Biochemist: The most distinctive residue at this site is a lone tryptophan, sitting near a loop rich in proline and arginine. The target is a DUF2203 family protein from Actinomycetota, and the binder is a 92-residue minibinder. Here are the two chains.
Target sequence: MDEFTLDEARALMPELRERAAIIVRLRADLAELSHALRVGRSGGGGVAEAKALEAHLEEALSWFGARGIEVKGIAPLLLDFPARLDGESVRLCWLEGDVQLAWYHRTDLGFPGRRPLPN
Starting binder sequence: SDHEILKFSPEEVEFMAREFSERMAHELPDPLSPKQTRELERDLLKEFGNGEVTVFGVKKLVRKKFGALSPHIKMIIRLFLREFKKYVEKNQ

The predicted pose of the binder on its target:
């Protein structure tokens, strides 16, 4: 997977946000159904519906990997774009709820080292 | 759970307190001054110096110093500690 420039990663934001919204919705639906199954409130076929939701979630997540975007977690959705700033290996970092791609961290430290991008 | 005890060495707690405080300086609705950032770092070291850290404890400390926590800040704290634990385990 190739490294992104900041401009390349930011150009993906409109479609990334659409995909993220789908994942958030699927995750919520799956959590609700899983709870219903655990407490016996699901009708027949609830396991099949859960499997379908899981398949949709996997398909939605595959969009990121196909483009070299790393999925670091899904609850919350946490995405890393391999990149380089001033010769240093970094990740441009997008967390569920971020308005724009405005954060990065060193590749070795990860999310705890997340800092604002200069612009 | 937020009450799960995360165990860190003394050196790891020092690193966590520094990184967390610098992170909160950018994440809180009112940016922290350098003085407030160092105070948060010191308070974290004081509270968690025995190496036993919980998400609940960190949330409580931040809430006590800076007021009610938005859902976003609660998520940031939880995610920070989860990812920091992964980071230190990788370096063992």
């Amino acid at each position: 997977m190739d490294e992104f420039t900041l401009d390349e990663a930011r150009a993906l934001m409109p479609e990334l946000r659409e995909r993220a919204a789908i994942i958030v919705r699927l995750r919520a639906d799956l959590a609700e159904l899983s709870h219903a199954l655990r407490v016996g409130r699901s009708g027949g076929g609830g396991v099949a519906e859960a499997k379908a939701l899981e398949a949709h979630l996997e398909e939605a997540l595959s969009w990121f990997g196909a483009r070299g975007i790393e999925v670091k977690g899904i609850a919350p959705l946490l995405l890393d774009f391999p990149a380089r700033l001033d010769g240093e290996s970094v990740r441009l970092c997008w967390l569920e709820g971020d308005v724009q791609l405005a954060w990065y961290h060193r590749t070795d430290l990860g999310f705890p080292g997340r800092r604002p991008l200069p612009n | 759970s937020d009450h799960e005890i995360l165990k860190f060495s003394p050196e790891e707690v020092e690193f966590m307190a520094r990184e967390f405080s610098e992170r909160m300086a950018h994440e809180l609705p009112d940016p922290l001054s350098p003085k407030q950032t160092r105070e948060l770092e010191r308070d974290l070291l004081k509270e968690f110096g025995n190496g036993e850290v919980t998400v609940f404890g960190v949330k409580k400390l931040v809430r006590k110093k800076f007021g009610a926590l938005s859902p976003h800040i609660k998520m940031i704290i939880r995610l920070f500690l989860r990812e920091f634990k992964k980071y230190v385990e990788k370096n063992q």
What does the starting design do with that tryptophan, and with the rest of the site?

Structural biologist: Nothing here has been tested at the bench: the structures and the effects on binding are all model predictions. In the modelled complex, two binder helices cover the site. On helix 1, His26 and Glu27 touch the target's Trp103, Glu27 and Glu19 form salt bridges with the target's Arg114 and Arg115, and Arg23 reaches Phe111. On helix 4, Met75 and Leu79 meet the target's Pro76 and Leu95, while Phe80, Glu83 and Phe84 line up along Pro112.

Biochemist: Start with helix 4. What happens with Phe80 to Lys?

Structural biologist: This change is computed to be strongly unfavorable, so Phe80 stays. In the starting design, Phe80 lies against the target's Pro112. The Lys80 mutant has no reliably predicted bound arrangement, so its new contacts can't be read. A likely reason is that lysine swaps a greasy aromatic surface for a charge where the target offers proline.

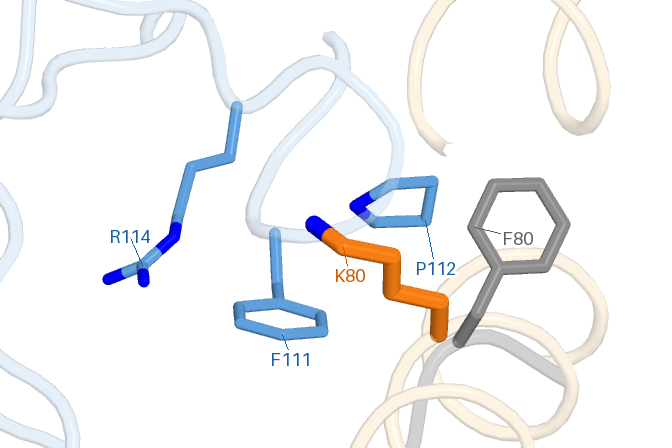
Phe80 to Lys, laid onto the earlier design's pose, with the old side chain gray, the new one orange and the target's Phe111, Pro112 and Arg114 blue. Throughout, dashed lines are the polar contacts of just the one model drawn; the text counts only contacts that most of the models share.

Biochemist: Next, a double mutant on the same helix: Glu83 to Tyr with Phe84 to Arg.

Structural biologist: The pair is predicted to diminish binding severely, and neither change is kept. Before, Glu83 touches the target's Phe111 and Pro112, and Phe84 also rests on Pro112. Afterwards the model settles on no trustworthy pose. Losing the nonpolar Phe84 may contribute, but the two changes come together and can't be separated here.

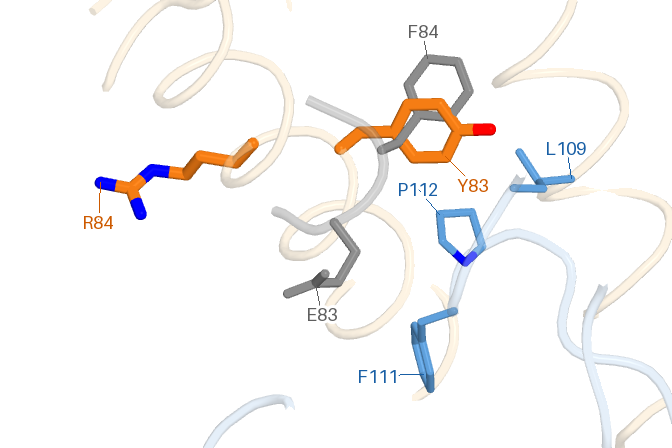
Glu83 to Tyr and Phe84 to Arg, laid onto the earlier design's pose, near the target's Leu109, Phe111 and Pro112.

Biochemist: On helix 1, Glu19 pairs with the target's Arg115. What about Glu19 to Ile?

Structural biologist: It outperforms the starting design in silico, so Ile19 is carried forward and this mutant becomes the current lead. The salt bridge to Arg115 disappears, and Ile19 lies against the target's Pro112 instead. The inference is that nonpolar contact with proline is worth more here than that one charge pair.

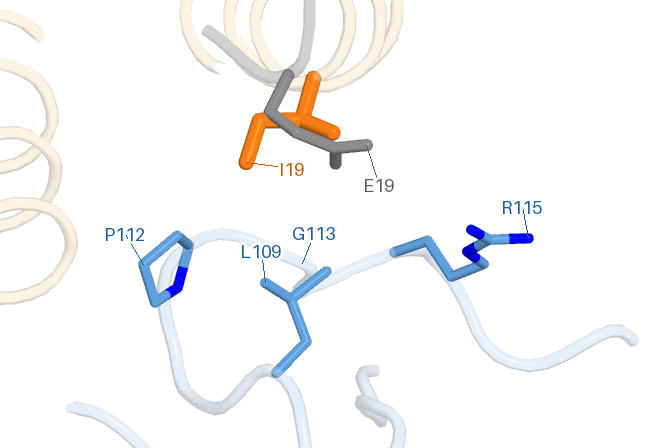
Glu19 to Ile, with the target's Leu109, Pro112, Gly113 and Arg115.

Biochemist: From that lead, take Leu79 to Phe together with Arg82 to Leu, both on helix 4.

Structural biologist: Together they are predicted to destabilize the complex by a wide margin, and both are dropped. In the current lead, Leu79 touches the target's Pro76, Leu95 and Phe111, whereas Arg82 only grazes Ala75 and Pro76. The mutant yields no dependable pose. The larger Phe79 may fit poorly among those neighbors, but the double change leaves that unproven.

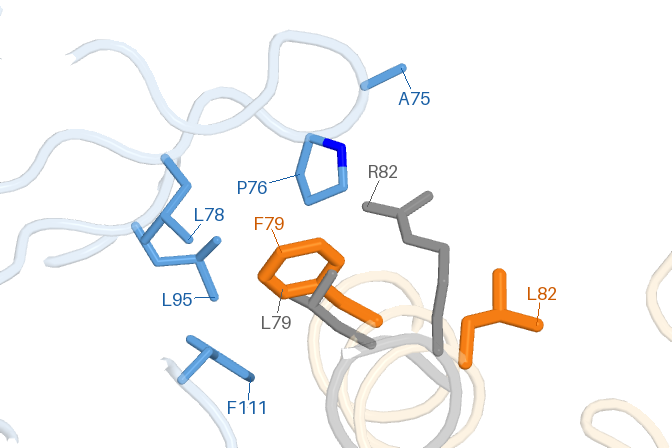
Leu79 to Phe and Arg82 to Leu, with the target's Ala75, Pro76, Leu78, Leu95 and Phe111.

Biochemist: Now Lys7 to Arg, in a loop, with His72 to Arg on helix 4. Neither original residue has a lasting contact with the target.

Structural biologist: This pair is predicted to boost binding by a large margin, and both changes enter the current lead. Arg7 still makes no lasting contact. Arg72 gains a salt bridge with the target's Asp98, a side-chain hydrogen bond to the backbone of Glu96 and contact with Gly97, though it also sits near the like-charged Arg114. The new contacts point to Arg72 as the source of the gain, but the pair alone doesn't prove it.

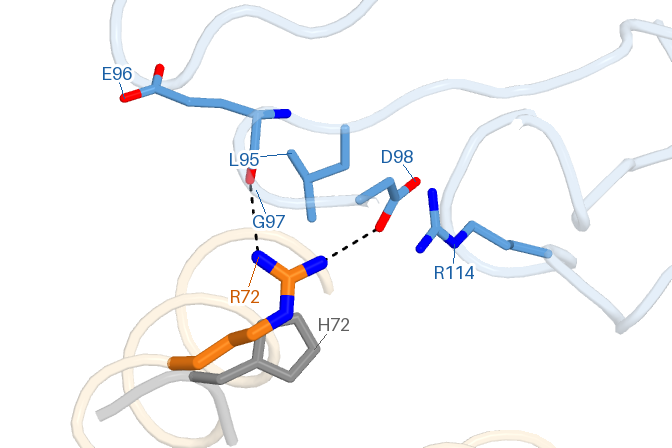
His72 to Arg, with the target's Leu95, Glu96, Gly97, Asp98 and Arg114.

Biochemist: That invites a check at the same position: Arg72 to Met, with Arg7 left in place.

Structural biologist: The mutant is expected to hurt binding badly, and Arg72 stays. Methionine has no charge to pair with the target's Asp98 and can't replace the hydrogen bond to Glu96. No credible pose emerges, so any contacts of Met72 are unknown. With Arg7 unchanged, this result ties a large predicted effect to position 72 itself.

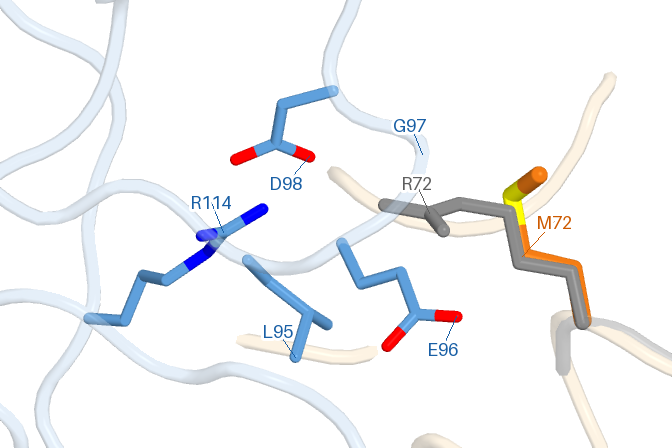
Arg72 to Met, laid onto the earlier design's pose, with the target's Leu95, Glu96, Gly97, Asp98 and Arg114.

Biochemist: Back to the tryptophan. Try His26 to Tyr, along with Glu83 to Val.

Structural biologist: The combination underperforms the current lead in silico, so neither is adopted. Tyr26 keeps the contacts His26 has, with the target's Trp103 and Pro116. Val83 still touches Pro112 but gives up Phe111, and the unchanged Leu79 loses Leu95. Those losses fit the poorer result, but it can't be assigned to either change.

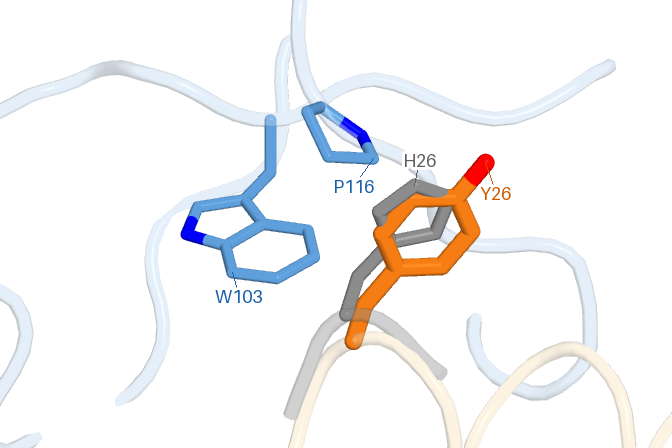
His26 to Tyr, with the target's Trp103 and Pro116.

Biochemist: What does Leu79 to Thr do on its own?

Structural biologist: It is computed to be highly unfavorable, and Leu79 remains. Thr79 keeps only Phe111 of the three target residues that Leu79 touches, losing Pro76 and Leu95. Elsewhere Glu83 picks up Leu78, while Arg72 lets go of Gly97. Threonine is smaller and more polar, which probably suits this nonpolar patch less well.

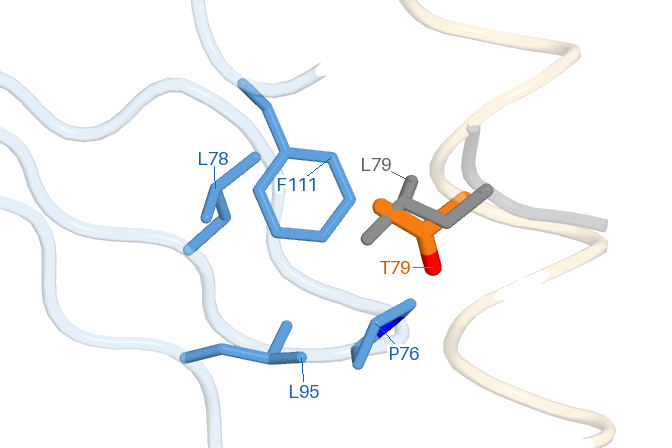
Leu79 to Thr, with the target's Pro76, Leu78, Leu95 and Phe111.

Biochemist: Consider Phe15 to His on helix 1 with Glu83 to Arg on helix 4.

Structural biologist: The double mutant is computed to be neutral, and the current lead stands. His15 loses the contact Phe15 has with the target's Leu109. Arg83 keeps Phe111 and Pro112 and adds a side-chain hydrogen bond to the backbone of the target's Lys72, while Leu79 loses Leu95. Gains and losses may offset one another, but the separate contributions stay hidden.

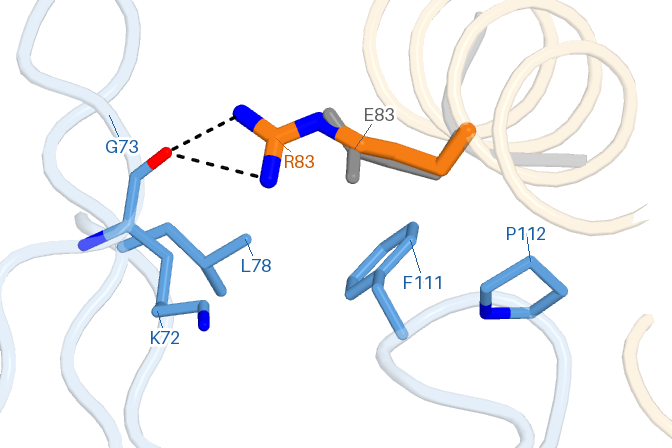
Glu83 to Arg, with the target's Lys72, Gly73, Leu78, Phe111 and Pro112.

Biochemist: Glu22, on helix 1, only skims the target's Arg115. What follows from Glu22 to Asn?

Structural biologist: A large predicted loss: the change is expected to hurt binding considerably, so Glu22 is retained. Asn22 has no lasting target contact. Removing a negative charge beside Arg115 is a plausible cause, yet the original contact is so slight that it doesn't fully explain the size of the effect.

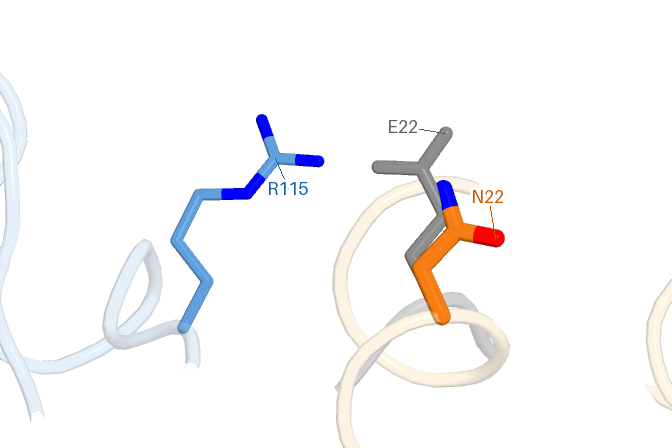
Glu22 to Asn, with the target's Arg115.

Biochemist: Two neighbors on helix 1 come next: Arg23 to Gln and Glu27 to Phe.

Structural biologist: As a pair they are predicted to leave binding about where it was, and neither is carried forward. Arg23 sits near the like-charged Arg114 of the target. Gln23 instead hydrogen-bonds to Arg114 and to the backbone of Phe111 and Pro112, and it touches Trp103. Phe27 keeps Trp103 but loses Glu27's salt bridge with Arg114. A gain at one position may be cancelling a cost at the other.

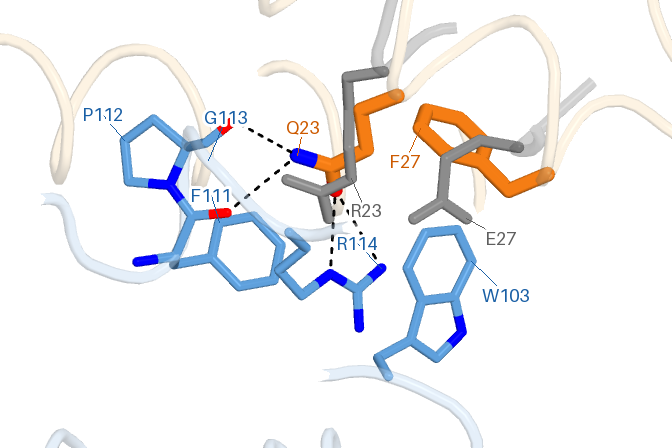
Arg23 to Gln and Glu27 to Phe, with the target's Trp103, Phe111, Pro112, Gly113 and Arg114.

Biochemist: Return to helix 4, with Phe84 to Val alone.

Structural biologist: This one is predicted to diminish binding, and Phe84 stays. Val84 still meets the target's Pro112, so the contact survives in name. Valine is smaller and not aromatic, however, and probably covers the proline less fully. Tyr87 also loses its contact with Asp108.

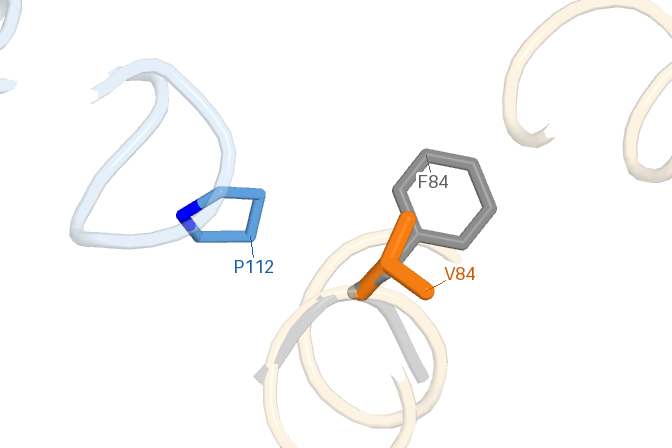
Phe84 to Val, with the target's Pro112.

Biochemist: And Arg82 to Lys, which keeps the positive charge?

Structural biologist: Binding is computed to be essentially unchanged, so the current lead keeps Arg82. Arg82's light touch on the target's Ala75 and Pro76 vanishes with Lys82, and Leu79 loses Pro76. Since the charge is preserved and the original contact is slight, a small effect is reasonable.

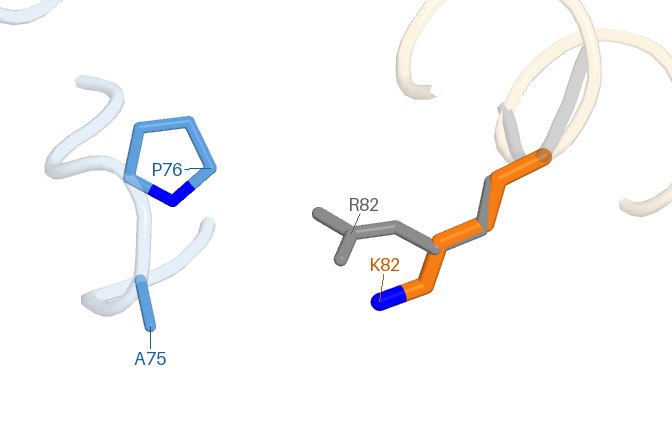
Arg82 to Lys, with the target's Ala75 and Pro76.

Biochemist: Phe80 again, this time to Leu, which is still nonpolar.

Structural biologist: The mutant is predicted to destabilize the complex greatly, and Phe80 is kept. Leu80 touches Pro112 and even adds Phe111. On helix 1, though, Phe15 loses Leu109 and Arg23 loses its contact and hydrogen bond with Phe111. Being nonpolar is apparently not enough here; the aromatic ring seems to matter.

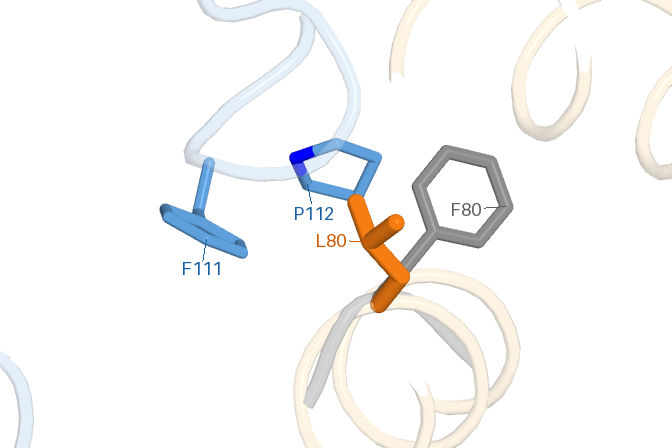
Phe80 to Leu, with the target's Phe111 and Pro112.

Biochemist: What about Arg72 to Asn, polar but uncharged?

Structural biologist: It is computed to be very unfavorable, so Arg72 remains. Asn72 makes no lasting contact, losing the salt bridge with the target's Asp98, the hydrogen bond to Glu96 and the touch on Gly97. Polarity alone doesn't seem to replace arginine's length and charge.

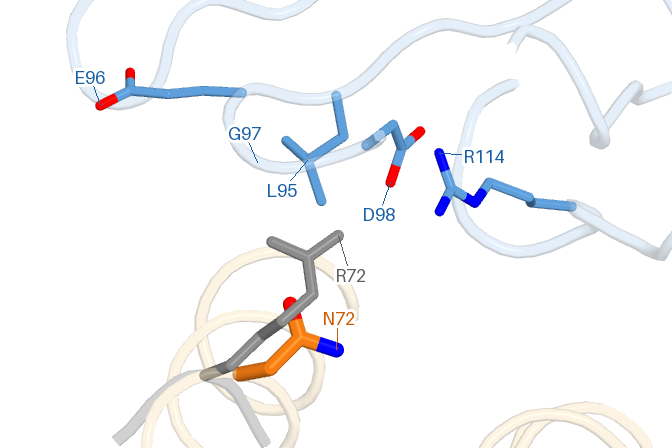
Arg72 to Asn, with the target's Leu95, Glu96, Gly97, Asp98 and Arg114.

Biochemist: Now take Arg23 to Gln by itself, leaving Glu27 alone.

Structural biologist: Alone, it is predicted to stabilize the complex, and Gln23 joins the current lead. Gln23 touches only Arg114, giving up Arg23's contact and hydrogen bond with Phe111. Relief from a like charge beside Arg114 is the likely benefit. Around it, Ile19's backbone hydrogen-bonds to Arg115, Ile76 reaches Leu95, and Arg82's side chain hydrogen-bonds to the backbone of Ala75. Since Gln23 with Phe27 merely matches the previous lead, Phe27 appears to cost something.

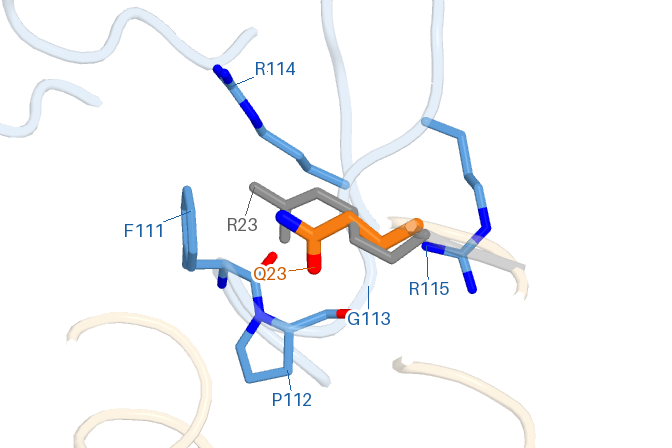
Arg23 to Gln, with the target's Phe111, Pro112, Gly113, Arg114 and Arg115.

Biochemist: And Arg72 to Glu, which reverses the charge?

Structural biologist: The reversal is expected to hurt binding severely, and Arg72 stays. An acid there would face the target's Asp98, so repulsion replaces attraction in the simplest reading. The model offers no reliable pose to confirm it.

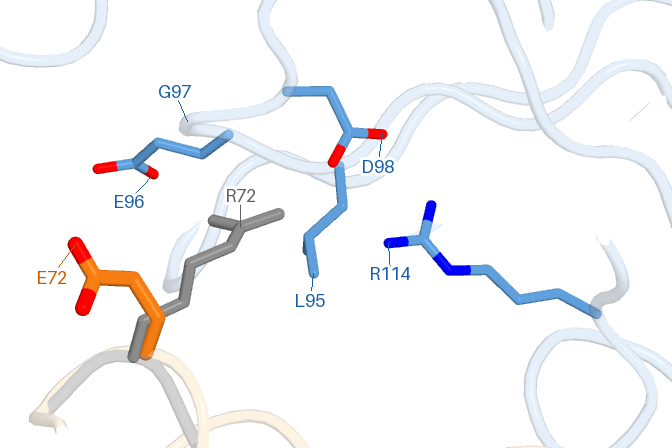
Arg72 to Glu, laid onto the earlier design's pose, with the target's Leu95, Glu96, Gly97, Asp98 and Arg114.

Biochemist: Which design finishes as the best, and how does it differ from the start?

Structural biologist: The best is the lead carrying Arg7, Ile19, Gln23 and Arg72. It is predicted to bind far better than the starting design, with a confidently modelled interface.
Final binder sequence: SDHEILRFSPEEVEFMARIFSEQMAHELPDPLSPKQTRELERDLLKEFGNGEVTVFGVKKLVRKKFGALSPRIKMIIRLFLREFKKYVEKNQ

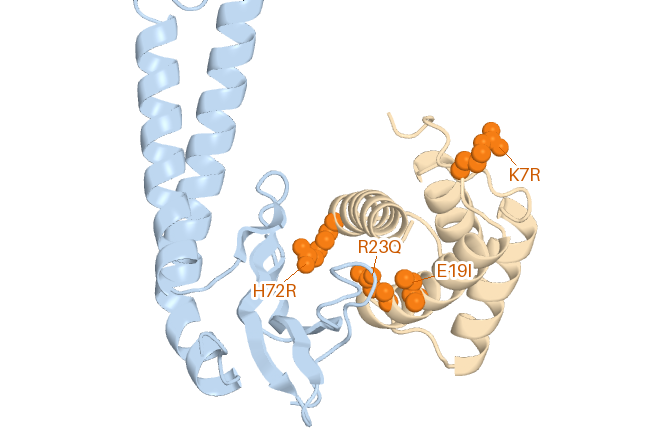
The whole final complex, with the target pale blue, the binder pale orange and the side chains that differ from the start shown as orange spheres.

Biochemist: So what does this target want from a binder?

Structural biologist: The predictions favor three things. First, a nonpolar face against the target's Pro112: phenylalanine at 80, where both lysine and leucine lose heavily, phenylalanine at 84 rather than valine, and isoleucine rather than glutamate at 19. Leucine at 79 serves the neighboring patch of Pro76, Leu78, Leu95 and Phe111, and threonine is a poor substitute.

Second, a long positive side chain at 72 for Asp98 and the backbone of Glu96. Arginine there beats methionine, asparagine and glutamate, each by a wide margin.

Third, charges that suit the target's Arg114 and Arg115. Glutamate at 22 is favored over asparagine, and uncharged glutamine at 23 over arginine. Glutamate at 27 bridges to Arg114 and touches Trp103, and replacing it with phenylalanine seems costly. Not every acid near these arginines is needed, though, as position 19 shows.

What to avoid is a charge at 80, an acid at 72, or a positive side chain at 23. Some positions remain open. Lysine does about as well as arginine at 82, while 15, 26 and 83 are changed only in pairs, so their own preferences are unresolved, as is any contribution from Arg7.